# Exploring a minibinder's interface with a DUF4332 protein

The target is a DUF4332 domain-containing protein from Dyadobacter, possibly a single domain of it.

Target sequence: MTYNTNQPIATSATRTVYPTTSPNTEPDNLKLIDGIGPKIEELFNKEGIYTYEQLAEASVIRMAGILKKAGPRFQIQNPSSWPKQAAFARDHKWEELAQLKLSLMAGKV

Starting binder: DFYMIDKIKKMSKSEMLDFLKTIEKALDEKINDDDEDEDFDLVDSTMENMDEYFKVLMKGLGGQKKYEKRYERKKKAVRKKMREKRKRKLLRAQ

Predicted structure:
Amino acid sequence: MTYNTNQPIATSATRTVYPTTSPNTEPDNLKLIDGIGPKIEELFNKEGIYTYEQLAEASVIRMAGILKKAGPRFQIQNPSSWPKQAAFARDHKWEELAQLKLSLMAGKV
Amino acid sequence: DFYMIDKIKKMSKSEMLDFLKTIEKALDEKINDDDEDEDFDLVDSTMENMDEYFKVLMKGLGGQKKYEKRYERKKKAVRKKMREKRKRKLLRAQ
């Protein structure tokens, strides 16, 4: 299998390759994101979101739709901050992630 | 926070009542959930989110004592359930 990574869709110059969106990379620990626990991680993995990069690029509307489809206990989650948190995790900016998490907690309390 | 709060503010009263029922159902499901494998941080953050949603809903629905009492009772029941689950998890980890 030639698509077990985030390789470009064209693996040979000049040849047409079917776009394949199934990830073959090892999943990231999405639970490092405030608001994402084991159940939401499993849910997002089933929807094709496995990595911090994928989560950072996911739209809030798409994520809200996934959560709404999954039922009431997921529909009440707020995914608005998840892409920014994931971008920090993708970039190994752990101090910035910790600061963001603190600001999210303070803004809600 | 921005997305869900903005969405709630644009709801009709009928939609707000439906979303309040959704919140209450989510609490009821957690109260009746016997799964011991809990993500306690997720529960805490979810409760905080629901508090913010509830504040906006009460402004839009005209804040009634019955909604507030029912909401607080259900939250108290969830917190009790989570304390019991957390205690059992700690004992099993020994």

All structures and binding effects described here are computed, not measured.

## 1. Positions 3, 39 and 50

What happens when the binder has threonine in place of Tyr3, methionine in place of Asp39 and leucine in place of Met50?

Result: Predicted binding is greatly reduced, and the variant cannot be placed reliably. In the parent sequence, Tyr3 in helix 1 rests on target Val60 and Ala64, Met50 in helix 3 meets target Ile76, and loop residue Asp39 has no lasting partner. Disturbing those nonpolar contacts is a plausible cause.

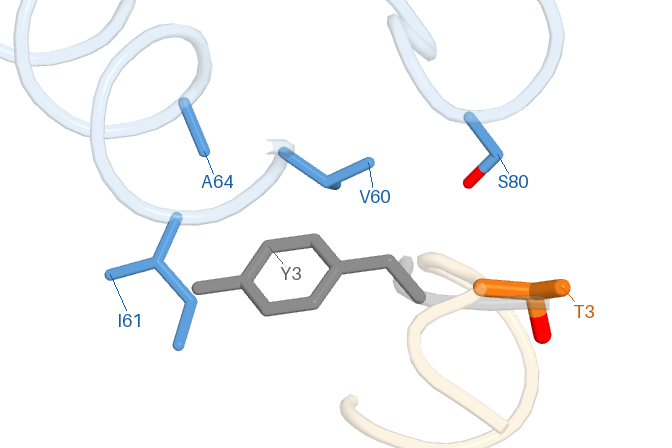
Threonine in place of Tyr3, overlaid on the parent's pose near target Val60, Ile61, Ala64 and Ser80, with the old side chain gray, the new orange and target residues blue. In every panel, a dashed line is a polar contact in that particular model; some don't hold up in repeat predictions, and the text doesn't count them.

## 2. Position 52

How does the binder fare with phenylalanine in place of Glu52, in helix 3?

Result: Predicted binding is reduced, and the binding position becomes uncertain. Glu52 has no consistent contact to lose, so the contacts offer no explanation.

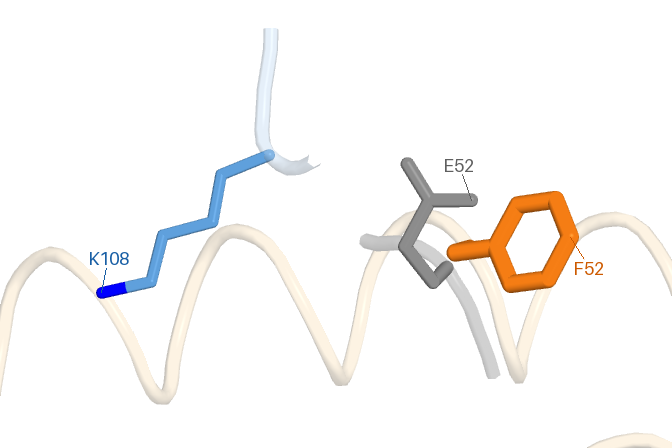
Phenylalanine in place of Glu52, with target Lys108.

## 3. Position 30

What about phenylalanine in place of Lys30, in the binder's helix 2?

Result: Predicted binding is greatly improved. Lys30 has no regular partner, whereas Phe30 lies against target Arg73. An aromatic ring probably suits arginine's flat, positive end better than another positive charge does. Binder Phe19, Glu29 and Asp39 also gain contacts with target Ile76, Pro72 and Lys39, respectively. This variant becomes the parent sequence.

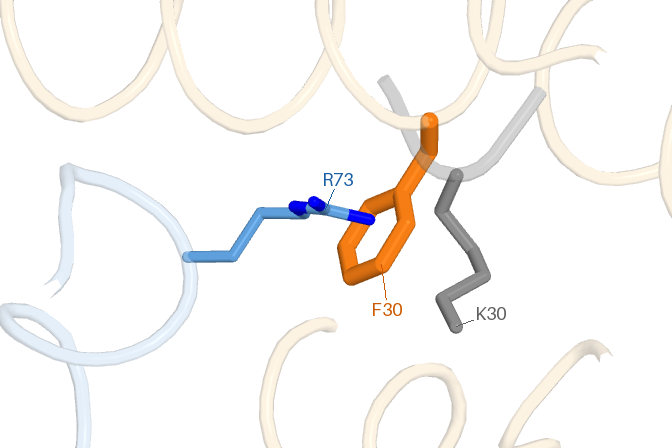
Phenylalanine in place of Lys30, with target Arg73.

## 4. Positions 3 and 35

What follows from proline in place of Tyr3 and tyrosine in place of Asp35?

Result: There is a large reduction in predicted binding. Binder Pro3 keeps tyrosine's contact with target Ser80 but loses Val60. At loop position 35, a faint contact with target Lys39 gives way to one with Arg73. Proline's shorter reach may matter, as may removing an acid near positive residues.

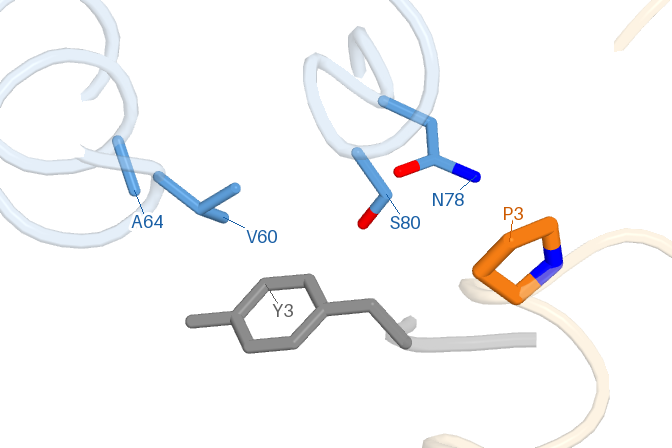
Proline in place of Tyr3, with target Val60, Ala64, Asn78 and Ser80.

## 5. Position 25

What does phenylalanine do in place of Lys25, in the binder's helix 2?

Result: Predicted binding is reduced. Both side chains lean on target Pro72, so the ring finds no new partner. A salt bridge between binder Glu48 and target Lys108 disappears, but the cause of the decline is unclear.

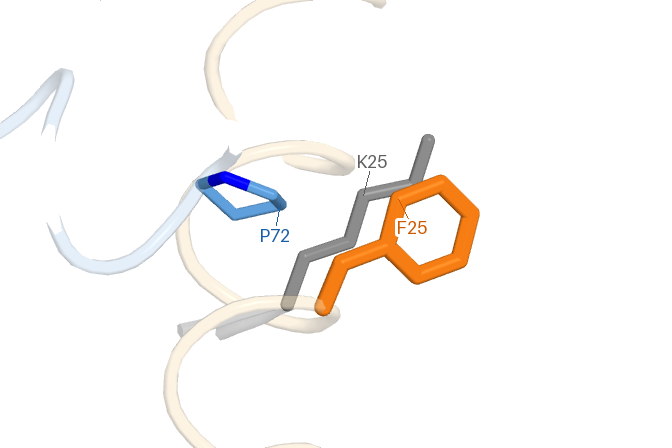
Phenylalanine in place of Lys25, with target Pro72.

## 6. Positions 3 and 26

Suppose we put leucine in place of Tyr3 and valine in place of Ala26: what changes?

Result: Predicted binding is sharply reduced, with no dependable placement of the binder. In the parent sequence, Tyr3 meets target Val60 and Ser80, while Ala26 in helix 2 sits against target Pro72 and Arg73. Both substitutions are nonpolar, so shape may matter here, though either could be responsible.

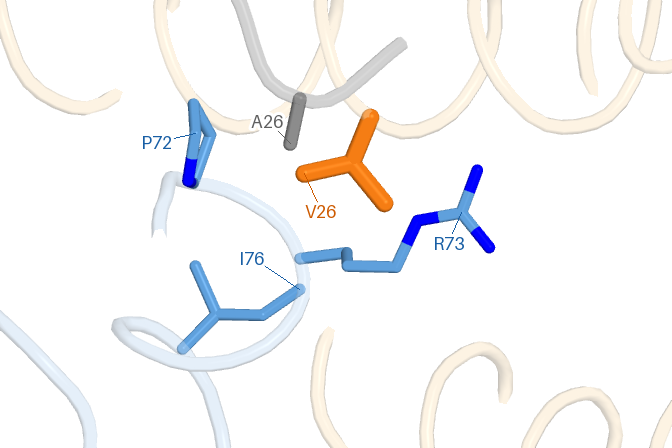
Valine in place of Ala26, with target Pro72, Arg73 and Ile76.

## 7. Position 49

What is the effect of serine in place of Asn49, in the binder's helix 3?

Result: The substitution reduces predicted binding. Asn49 brushes target Ile76, Gln77 and Asn78, while serine, perhaps too short, keeps none of these contacts. Binder Glu48 also loses its bridge to target Lys108.

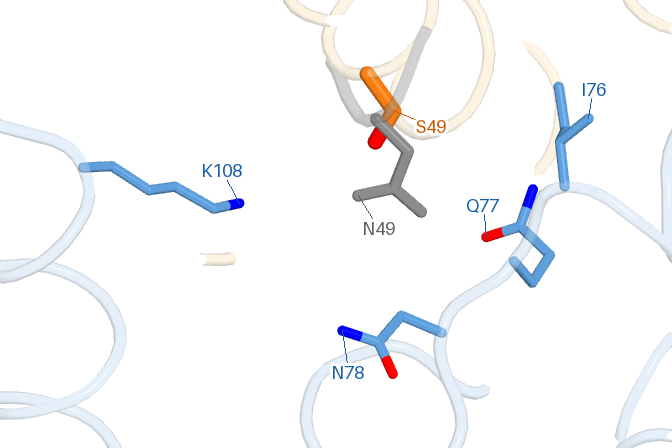
Serine in place of Asn49, with target Ile76, Gln77, Asn78 and Lys108.

## 8. Positions 2 and 59

How does the binder respond to asparagine in place of both Phe2 and Lys59?

Result: Predicted binding is improved. In the N-terminal loop, Asn2 hydrogen-bonds to target Asn78, where phenylalanine had no stable partner. Binder Tyr3 gains contact with target Ala64 and a backbone hydrogen bond to Ser80, although the Glu48 bridge is lost. Position 59, in helix 3, stays out of contact. The new hydrogen bonds are a plausible explanation, but neither substitution is tested alone. Both enter the parent sequence.

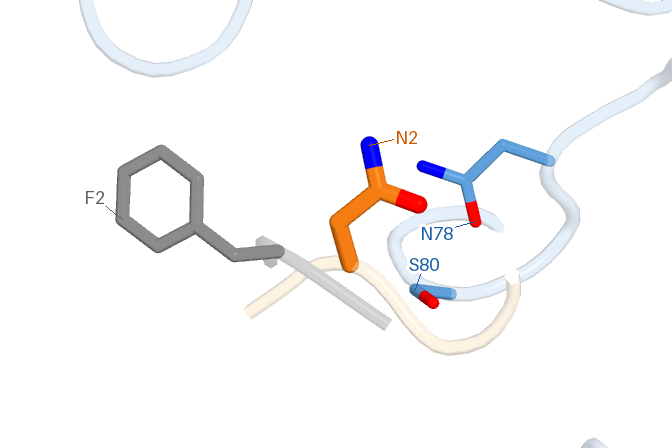
Asparagine in place of Phe2, with target Asn78 and Ser80.

## 9. Positions 41, 42 and 49

What if helix 3 carries phenylalanine in place of Asp41, alanine in place of Leu42 and aspartate in place of Asn49?

Result: Predicted binding is greatly reduced. Binder Leu42 nestles among target Lys39, Ile40, Phe74 and Gln77, whereas alanine meets only Gly35. Position 41 moves from grazing target Gly37 to touching Met105. Position 49 trades a hydrogen bond to the target's Ile76 backbone for a salt bridge with Lys108. The binder appears to shift, and its new contacts seem not to repay the lost packing.

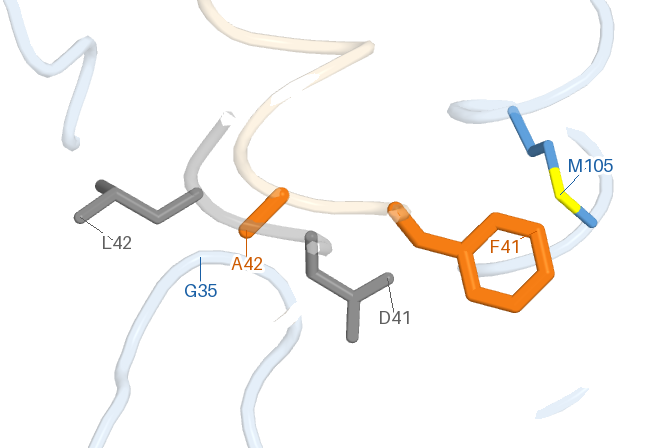
Alanine in place of Leu42 and phenylalanine in place of Asp41, with the old binder overlaid on the new pose near target Gly35 and Met105.

## 10. Positions 8 and 10

What comes of leucine in place of Ile8 and serine in place of Lys10, both in helix 1?

Result: Predicted binding is essentially unchanged. Neither binder position engages the target before or after, which probably explains the tolerance. The parent sequence stays as it is.

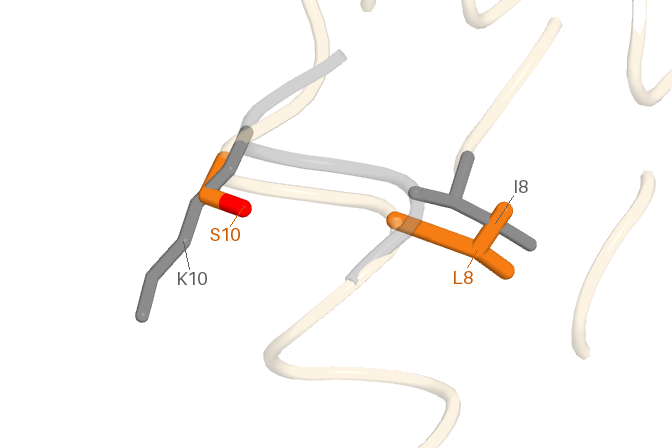
Leucine in place of Ile8 and serine in place of Lys10, with no target residue near enough to draw.

## 11. Positions 30 and 46

How do glutamate in place of Phe30 and valine in place of Thr46 affect the binder?

Result: Together they reduce predicted binding. Glu30 replaces the ring's contact with a salt bridge to target Arg73. In helix 3, Val46 still touches target Ile76 but loses threonine's hydrogen bonds to target Gln77 and the Arg73 backbone. Valine resembles threonine in shape but lacks its hydroxyl, so losing that group, the ring or both may outweigh the new bridge.

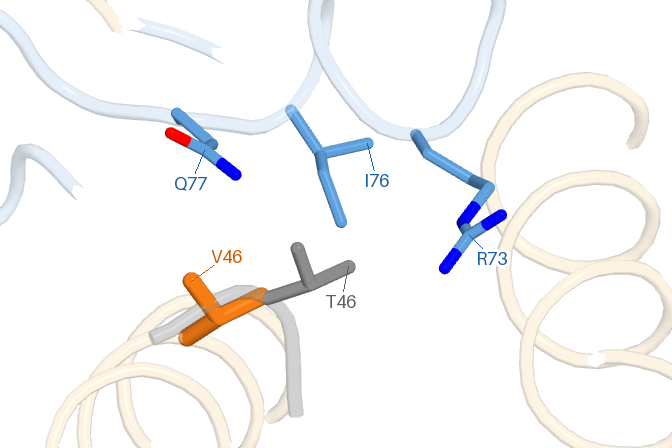
Valine in place of Thr46, with target Arg73, Ile76 and Gln77.

## 12. Position 26

What does valine in place of Ala26 do by itself?

Result: Predicted binding is reduced. Valine keeps alanine's contacts with target Pro72 and Arg73 and adds Ile76. However, binder Glu29 loses its packing against Pro72 and Arg73, and binder Thr46 loses its hydrogen bond to the Arg73 backbone. The branched side chain probably crowds a snug site.

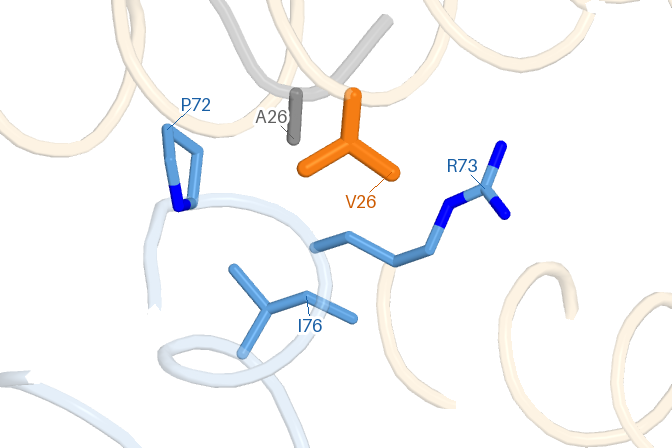
Valine in place of Ala26, with target Pro72, Arg73 and Ile76.

## 13. Positions 3 and 30

What happens with serine in place of Tyr3 and arginine in place of Phe30?

Result: Predicted binding is strongly reduced, and no trustworthy binding position emerges. The binder gives up the rings that meet target Val60, Ala64 and Arg73. Serine may cover too little surface, and the new arginine may repel Arg73.

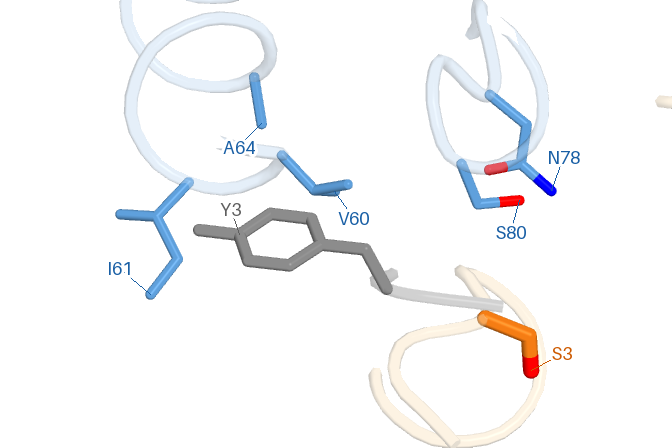
Serine in place of Tyr3, with target Val60, Ile61, Ala64, Asn78 and Ser80.

## 14. Positions 2, 19 and 53

What about valine in place of Asn2, methionine in place of Phe19 and glutamine in place of Tyr53?

Result: This combination reduces predicted binding. Binder Val2 cannot keep the hydrogen bond to target Asn78. Met19, in helix 2, only skims target Ile76, which phenylalanine pressed against. Gln53, in helix 3, retains tyrosine's hydrogen bond to the Ile76 backbone but loses its packing. Any of these losses could contribute.

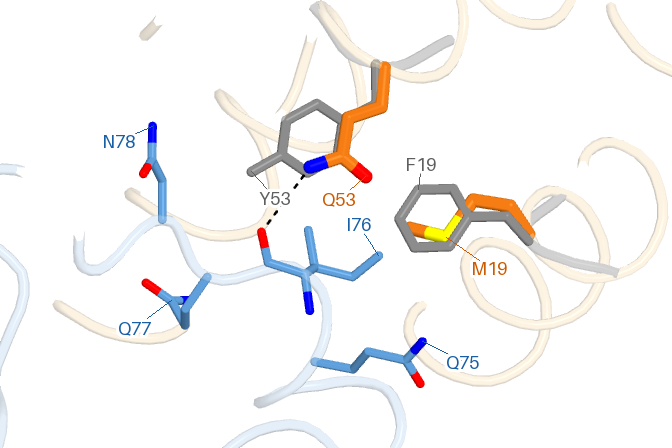
Glutamine in place of Tyr53 and methionine in place of Phe19, with target Gln75, Ile76, Gln77 and Asn78.

## 15. Positions 52, 82 and 87

How does the binder fare with lysine in place of Glu52, tyrosine in place of Met82 and leucine in place of Lys87?

Result: Predicted binding is improved. Binder Lys52 only grazes target Lys108, and the helix 4 positions, 82 and 87, remain out of contact. Elsewhere, binder Glu48 regains its salt bridge with Lys108 and Asp41 settles against target Gly37, while Asn49 loses its hydrogen bond. The benefit may be indirect, and no single substitution can be credited. All three enter the parent sequence.

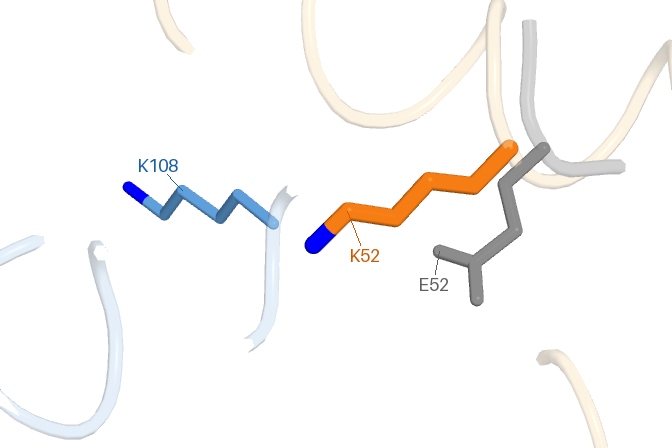
Lysine in place of Glu52, with target Lys108.

## 16. Position 52

What does phenylalanine do in place of Lys52?

Result: Predicted binding is about the same, so the parent sequence is kept. The binder's new ring lies more fully against target Lys108, to no evident benefit. Phenylalanine here reduced predicted binding in variant 2, so its effect seems to depend on the surrounding sequence and the residue it replaces.

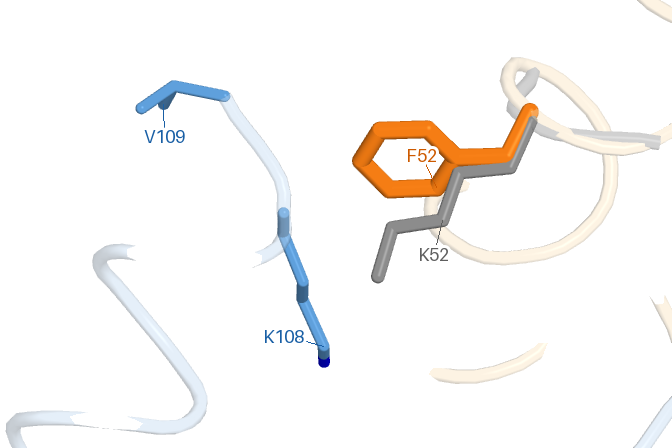
Phenylalanine in place of Lys52, with target Lys108 and Val109.

## What this target favors

The best design is variant 15, carrying Asn2, Phe30, Lys52, Asn59, Tyr82 and Leu87. Its predicted binding is greatly improved over the start, and its interface is modelled with confidence.

Final binder: DNYMIDKIKKMSKSEMLDFLKTIEKALDEFINDDDEDEDFDLVDSTMENMDKYFKVLMNGLGGQKKYEKRYERKKKAVRKKYREKRLRKLLRAQ

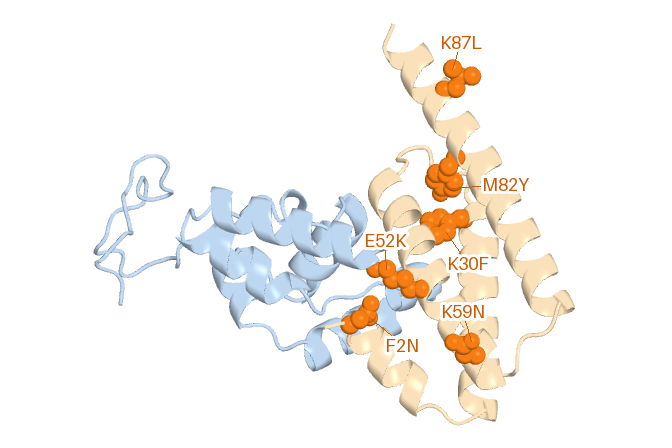
The final complex, with the target pale blue, the binder pale orange and side chains that differ from the start as orange spheres.

The predictions favor close packing around target Pro72, Arg73 and Ile76. The clearest single-substitution evidence supports an aromatic ring at binder position 30 and a small alanine at 26. Lysine is preferred to phenylalanine at 25, and asparagine to serine at 49.

Other preferences are less certain because they come from combined substitutions. Binder Phe19, Met50 and Tyr53 give target Ile76 a nonpolar cover, Leu42 fits against target Ile40 and Phe74, and Tyr3 covers target Val60 and Ala64. Binder Thr46 and Asn2 supply hydrogen bonds to target Gln77 and Asn78, respectively.

The modelled interface also pairs acids with the target's positive residues: binder Glu29 and Asp33 with Arg73, Asp35 with Lys39, and Glu48 with Lys108.

The predictions argue against crowding binder position 26, putting a positive charge at 30, and probably against replacing Tyr3, shrinking Leu42 or removing Thr46's hydroxyl. They also caution against gaining a salt bridge at the expense of existing packing and hydrogen bonds.